# Antibody Fv mutations against a HigA family antidote protein

An arginine projects from a helix of the target, a bacterial addiction module antidote protein of the HigA family, and meets both the heavy chain (HC) and light chain (LC) of this antibody Fv. None of these binders has been made or assayed; all structures and binding effects are predictions.

Target sequence: MIRVPTHREPTHPGEMLLEEFLQPMDITQRELAAAIHVPYQRINELVNKKRGVTPSTALRLARFFGVSADFWLNLQMRWDLFKAE

Starting design: VH: QVQLVESGGGVVRPGRSLRLSCAASGFTISKSSMNWVRQAPGKGLEWVAYILYVGALTYYRDSVKGRFTISRDDSKNTLYLQMNSLRTEDTAVYYCARDAKLEVNGQENYDTMGVWGLGTTVTVSS VL: DIVMTQSPLSLSVTPGEPASISCRSSQSLLEPDGDLDVDWYLQKPGHSPQLLIYLISGRFSGVPDRFSGSGSGTEYTLKISRVEAEDVGVYYCMQFLYGKKTFGQGTKLEIK

The predicted pose of the binder on its target:
């Protein structure tokens, strides 16, 4: 029996950042940008899925939130693979 | 309704210490990023330090790093600036300022110094 | 270090006429993907500073619509479409980058 695979859009790292970190912690995008030393526009574009997470940004987010950089990079990799298909 | 009032300024000799206070009313300081900005007589504005709401992270201009400490006491709703090893170039009016949450594209995802105190004067002279 | 250079440093304007103040960043190697976070403040004579414009072009609450901001890259501009007597004071741009806030040197606006 052949099953038709279900294929869902993976969670963008920006969506993860906004919904699972910034909103629950009551942190603005500007406050995060200040804390990790990046321009506000970089965080805003990431949250709005107009930008991916780079290794540099992943390291900064990892240091700030206390998760591994691999967490962010894996989200980005899954997103990039989905979009390439 | 929203108000910031600085105090603790005065005249001191070089090498001495002062602690500035900034009493907040109409909002809760523990949920706000806060700043100190100074202005030497007849000069422009100069940022001194800020303390971020998130993680209570602190940042300083290079010329005061290691001498000044920004802190807050949430139970007293008060911001502080501890100024050690004062120099004549630290002579200024010191303002505290609260970051106001501001809308970008319909969401409150920006902030900058939207609420300012009246200032307190620090004079460092021999 | 980033330096914000304002031009002009002093401006004398006939009431009802426009004014324009520019602010240029010394940052020669901006992040390839963004403009500066530029805000504008006014300090009226004898008063504390007040926010006018945030993030290049956003008007703060209560600021008249005759004030507008624009810019990109290293060049940012504050415009007043019709100067009024209450607009006198010193205007400052400010940017935030790399964990530091930097004010321009100020532009004094006077009425002719």
């Amino acid at each position: 029996m052949i099953r038709v695979p279900t294929h869902r859009e993976p969670t963008h790292p920006g969506e993860m950042l906004l919904e699972e970190f910034l909103q629950p912690m009551d942190i603005t995008q500007r406050e995060l940008a200040a804390a990790i030393h990046v321009p506000y526009q970089r965080i805003n574009e990431l949250v709005n899925k107009k930008r991916g997470v780079t290794p540099s940004t992943a390291l900064r987010l990892a240091r700030f939130f206390g998760v591994s950089a691999d967490f962010w990079l894996n989200l980005q990799m899954r997103w990039d693979l989905f979009k390439a298909e | 309704q929203v108000q910031l009032v600085e105090s603790g300024g005065g005249v001191v000799r070089p090498g001495r210490s002062l602690r500035l206070s900034c009493a907040a009313s109409g909002f809760t300081i523990s949920k706000s990023s806060m700043n100190w900005v100074r202005q030497a007589p007849g000069k422009g504005l100069e940022w001194v330090a800020y303390i971020l709401y998130v993680g209570a992270l602190t940042y300083y201009r290079d010329s005061v790093k290691g001498r000044f400490t920004i802190s807050r006491d949430d139970s007293k709703n008060t911001l502080y600036l501890q100024m050690n090893s004062l120099r004549t170039e630290d002579t200024a009016v010191y303002y505290c300022a609260r970051d106001a949450k501001l809308e970008v594209n319909g969401q409150e995802n920006y902030d900058t110094m939207g609420v300012w105190g009246l200032g307190t004067t620090v004079t460092v002279s021999s | 270090d980033i330096v914000m250079t304002q031009s002009p440093l002093s401006l004398s304007v006939t009431p009802g006429e426009p004014a324009s103040i520019s602010c240029r960043s010394s940052q020669s190697l901006l992040e390839p993907d963004g403009d500066l976070d530029v805000d504008w403040y006014l300090q009226k004579p004898g008063h504390s500073p007040q926010l006018l414009i945030y993030l290049i072009s956003g008007r703060f609450s209560g600021v008249p619509d005759r004030f507008s901001g624009s810019g990109s890259g290293t060049e940012y501009t504050l415009k007043i479409s019709r100067v009024e007597a209450e607009d006198v004071g010193v205007y400052y741009c400010m940017q935030f980058l790399y964990g530091k806030k930097t004010f321009g040197q100020g532009t004094k606006l006077e009425i002719k």

Numbering runs sequentially along each chain, not by an antibody scheme. Residues without an HC or LC label belong to the target, including that arginine, R30. Each trial mutates the baseline, the best design so far.

## Trial 1: HC L52T/N109H and LC L55V

HC L52 rests against A34 and A35, HC N109 touches Q29 and hydrogen-bonds to Y40 and the R30 backbone, and LC L55 lies against Y40. The modelled interaction gets weaker, and the baseline stays. No reliable pose emerges, but shortening both leucines may cost nonpolar contact.

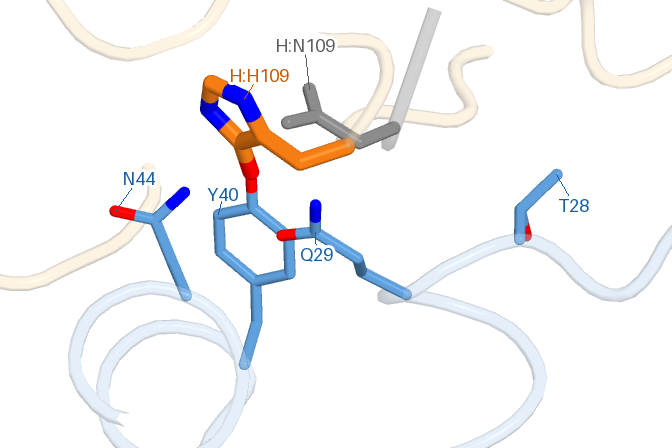
HC N109H near target T28, Q29, Y40 and N44, with the old side chain gray, the new one orange and the target blue. The close-ups each come from a single predicted structure, whose polar contacts are dashed; the text counts only contacts that most of the models share.

## Trial 2: HC Y50S/L52H

In CDR-H2, HC Y50 has no steady target contact, while HC L52 covers A34 and A35. This pair is expected to hurt and is dropped. The pose is uncertain, though polar histidine may suit the alanines poorly.

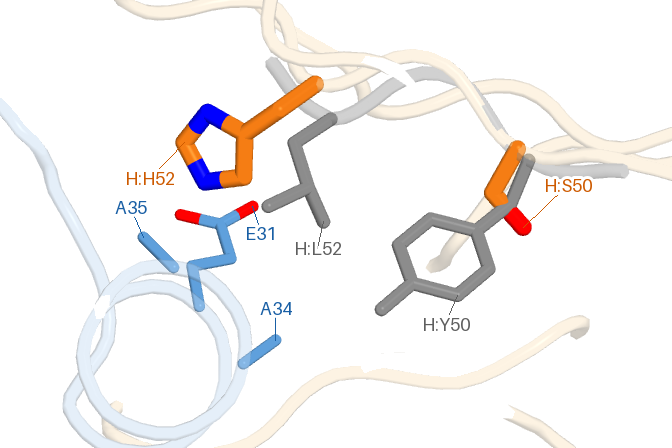
HC Y50S/L52H with target E31, A34 and A35.

## Trial 3: HC Y53H and LC E31D

HC Y53 lies against D26 and E31, and LC E31 grazes R42. The variant is predicted to bind much more tightly and becomes the baseline.

HC H53 hydrogen-bonds to E31 and the D26 backbone, while LC D31 forms salt bridges with R42 and R51. Elsewhere, R30 gains hydrogen bonds to HC T112 and LC D37. A compact hydrogen-bonding ring plausibly suits the acidic patch, but neither mutation can be credited alone.

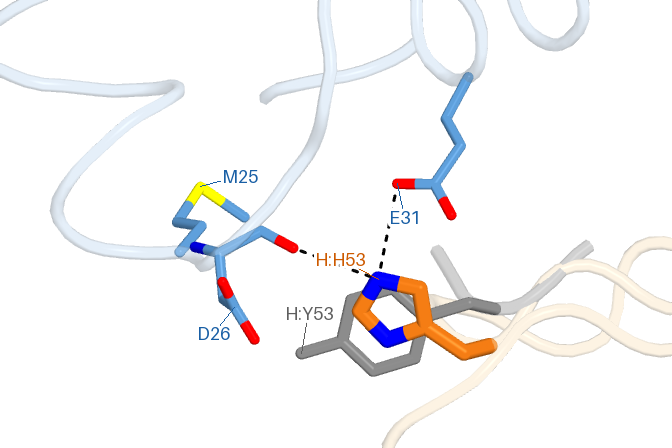
HC Y53H with target M25, D26 and E31.

## Trial 4: HC D111S and LC G34E

HC D111, in CDR-H3, contacts T28 and R30 and holds its negative charge near E31. LC G34, in CDR-L1, has no stable partner. The modelled interaction gets stronger, so both mutations carry forward.

HC S111 hydrogen-bonds to T28 and keeps the backbone bond with R30. LC E34 touches Q41 and pairs with R42 and R51 despite nearby E45, while LC D31 loses its R42 bridge. Reduced repulsion at HC 111 and the new charge pairing may both contribute.

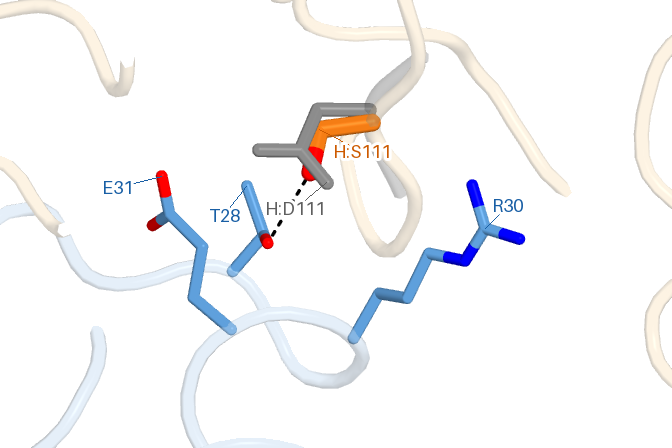
HC D111S with target T28, R30 and E31.

## Trial 5: HC S111W/T112D

HC S111 hydrogen-bonds to T28, and HC T112 to R30. Predicted binding is far weaker, leaving the baseline unchanged. HC D112 gains a salt bridge with R30, but HC W111 loses the T28 bond, and HC K101 loses contact with T28 and the D26 backbone. Tryptophan probably crowds this part of the loop.

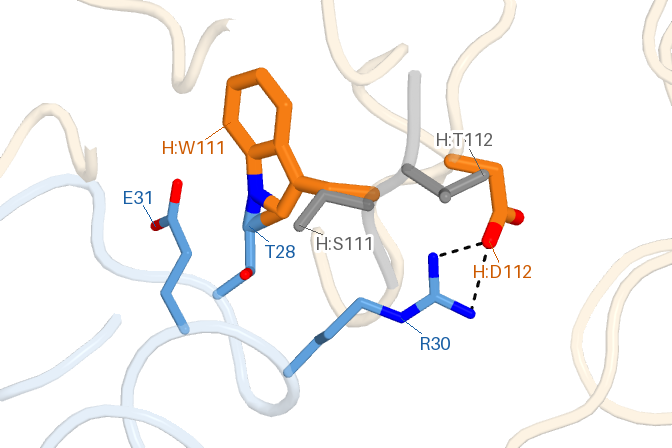
HC S111W/T112D with target T28, R30 and E31.

## Trial 6: HC Y110E and LC E34N

HC Y110 sits against R30 and Y40, hydrogen-bonding to the arginine, and LC E34 bridges R42 and R51. These mutations are expected to hurt badly and are discarded. There is no dependable pose, but lost aromatic packing and charge pairing are plausible causes.

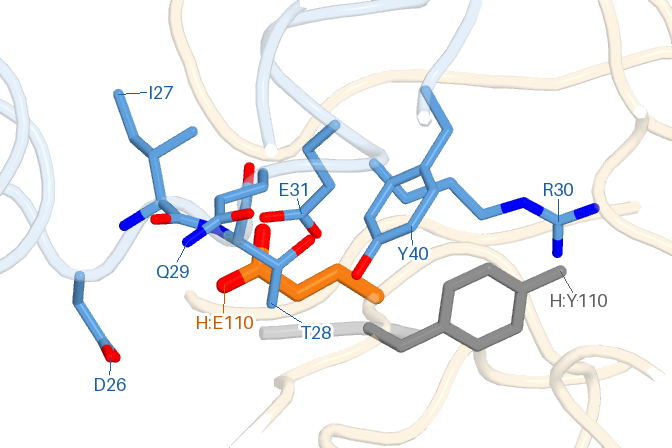
HC Y110E laid onto the earlier pose, with target residues including R30, E31 and Y40.

## Trial 7: HC Y50V and LC D37W

HC Y50 brushes E31, while LC D37 forms a salt bridge with R30 and touches Y40. The modelled interaction gets much weaker, and the baseline holds. The binder cannot be placed with confidence; replacing the arginine's charge partner with a bulky ring may be responsible.

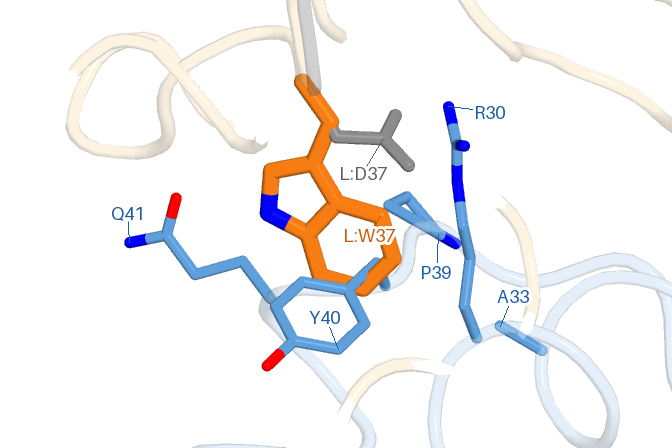
LC D37W laid onto the earlier pose, near target R30, P39 and Y40.

## Trial 8: HC Y59F and LC D37Q

HC Y59 hydrogen-bonds to the A34 backbone, and LC D37 pairs with R30. The variant is predicted to bind more weakly and is set aside. HC F59 still touches A34, and LC Q37 still touches R30 and Y40, but those polar bonds are gone. Packing alone apparently cannot replace them.

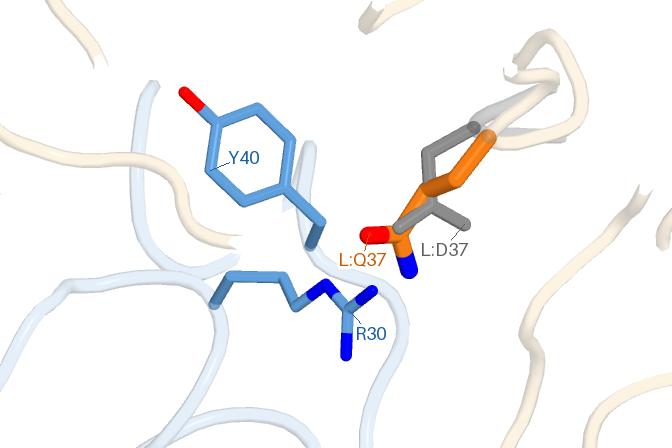
LC D37Q with target R30 and Y40.

## Trial 9: HC N109E/S111Q and LC Y98W

HC N109 hydrogen-bonds to Q29, HC S111 does so to T28, and LC Y98 leans on H37 and V38. Together the mutations are expected to hurt greatly, and none is kept. The new contacts are unresolved, although longer side chains could disturb the close approach of CDR-H3.

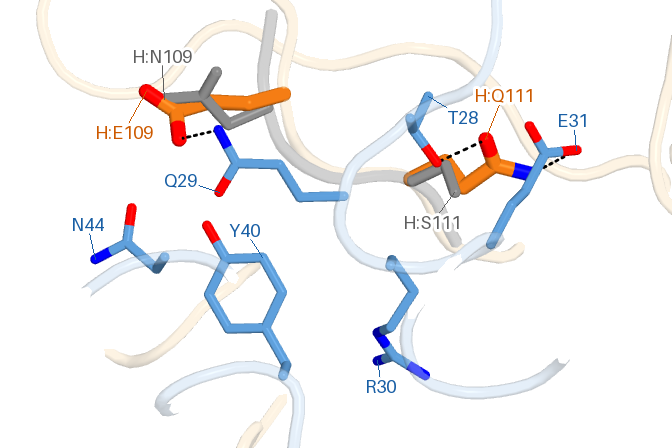
HC N109E/S111Q near target T28, Q29, R30 and Y40.

## Trial 10: HC Y110H and LC G99V

HC Y110 contacts R30 and Y40, and LC G99 just reaches A34. The computed interaction is much weaker, so the baseline stands. Without a trustworthy pose, one can only suggest that histidine covers too little surface or that valine lacks room.

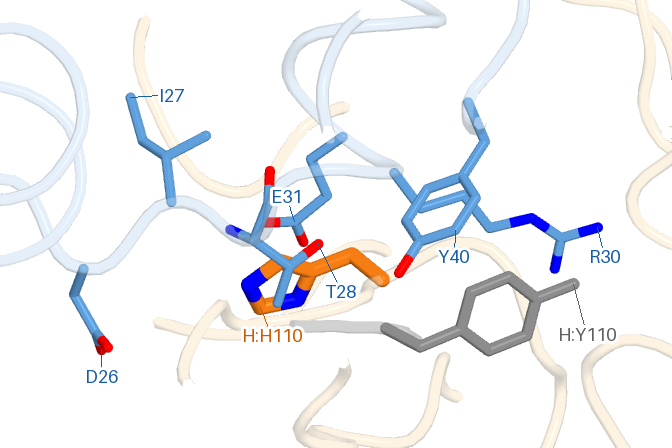
HC Y110H laid onto the earlier pose, with target residues including T28, R30 and Y40.

## Trial 11: HC Y50K/H53Y

HC Y50 skims E31, while HC H53 hydrogen-bonds to E31 and the D26 backbone. This variant is predicted to bind far more weakly and is dropped. Its pose is uncertain. Restoring tyrosine may forfeit the histidine's bonds, but the lysine could also disrupt the binder's own packing.

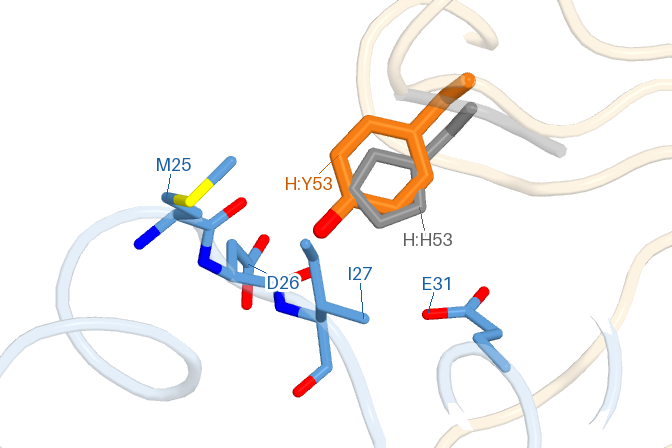
HC H53Y laid onto the earlier pose, with target M25, D26, I27 and E31.

## Trial 12: LC D31F/L55Q

LC D31 now only grazes R42 and R51, and LC L55 rests on Y40. The modelled interaction gets far weaker, and neither mutation stays. LC F31 lies against R42, and LC Q55 still meets Y40. These contacts do not explain so large a loss.

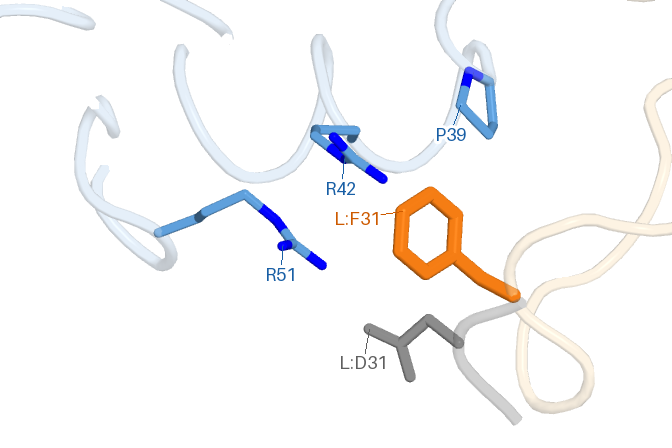
LC D31F with target P39, R42 and R51.

## Trial 13: HC G55Q/A100D and LC D31E

HC G55 and HC A100 lack steady target contacts, and LC D31 sits at the edge of R42 and R51. The combination is expected to help and becomes the baseline.

HC Q55 lies against F64 and hydrogen-bonds to its backbone. HC D100 finds no partner, and LC E31, the starting residue again, scarcely reaches R51. Glutamine's added reach is a plausible explanation, though it is not tested alone.

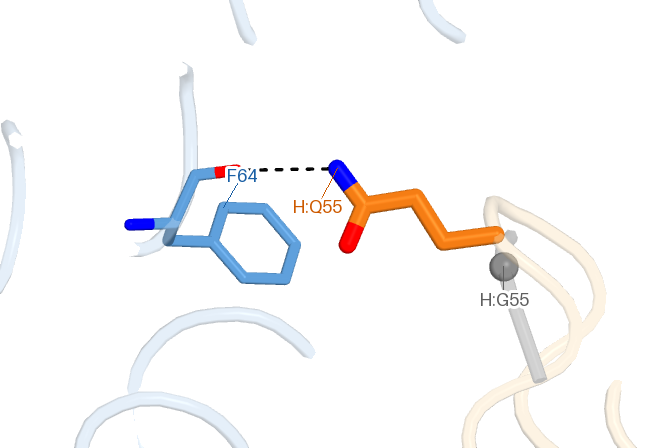
HC G55Q with target F64.

## Trial 14: HC K101L and LC L55V

HC K101 forms a salt bridge and a backbone hydrogen bond with D26 and touches T28; LC L55 contacts Y40. Much weaker binding is predicted, so the baseline remains. HC L101 merely brushes T28, and CDR-H2 loses contacts with F64, while LC V55 still meets Y40. Losing the charge pair with D26 is a likely contributor.

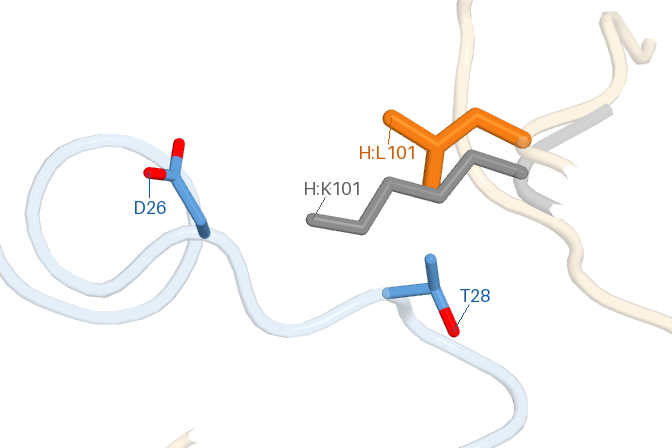
HC K101L with target D26 and T28.

## Trial 15: HC L52G and LC L97D

HC L52 now sits against E31 and F64, and LC L97 against P39. The modelled interaction weakens sharply, and the pair is discarded. HC G52 hardly reaches E31, LC D97 has no stable contact, and HC Q55 leaves F64. The leucines probably supply packing that glycine and aspartate cannot.

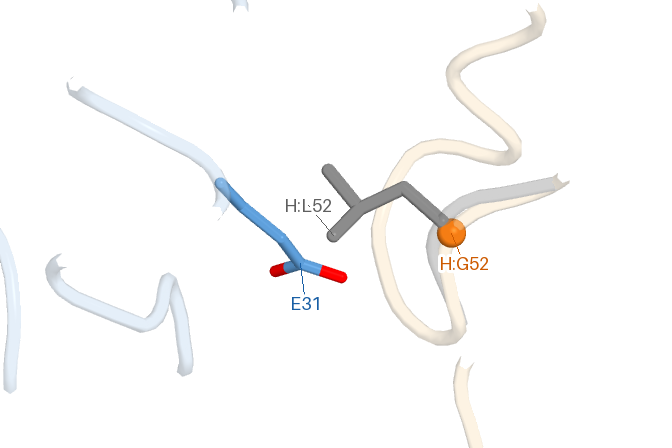
HC L52G near target E31, with the old binder laid onto the new pose.

## HC Y53H/G55Q/A100D/D111S and LC G34E

The best design overall comes from trial 13 and is predicted to bind much more tightly than the start, with a confidently modelled interface.

Final design: VH: QVQLVESGGGVVRPGRSLRLSCAASGFTISKSSMNWVRQAPGKGLEWVAYILHVQALTYYRDSVKGRFTISRDDSKNTLYLQMNSLRTEDTAVYYCARDDKLEVNGQENYSTMGVWGLGTTVTVSS VL: DIVMTQSPLSLSVTPGEPASISCRSSQSLLEPDEDLDVDWYLQKPGHSPQLLIYLISGRFSGVPDRFSGSGSGTEYTLKISRVEAEDVGVYYCMQFLYGKKTFGQGTKLEIK

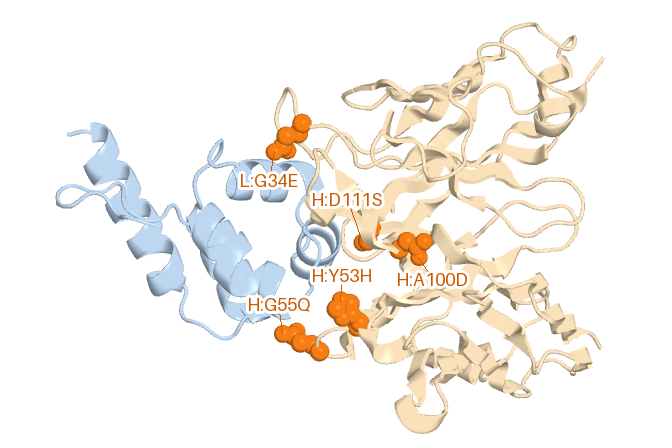
The whole final complex, with the target pale blue, the binder pale orange and side chains that differ from the start as orange spheres.

## What the predictions favor

Every trial combines mutations, so preferences at single positions are inferences. The predictions favor surrounding R30 with acids at LC 37 and LC 39, aromatic rings at HC 110 and LC 96, and a hydroxyl at HC 112. Nearby, asparagine at HC 109 and serine at HC 111 provide compact hydrogen bonding along T28 to R30.

The acidic D26 and E31 patch favors histidine at HC 53 and lysine at HC 101, whereas R42 and R51 favor glutamate at LC 34. Leucines at HC 52, LC 55 and LC 97 cover F64, Y40 and P39 respectively, and glutamine at HC 55 reaches the F64 backbone.

The predictions argue against removing these salt bridges, adding bulk at HC 111, or making those leucines smaller or polar. HC Y50 also warrants caution: it makes little target contact, yet every variant that replaces it is predicted to bind more weakly.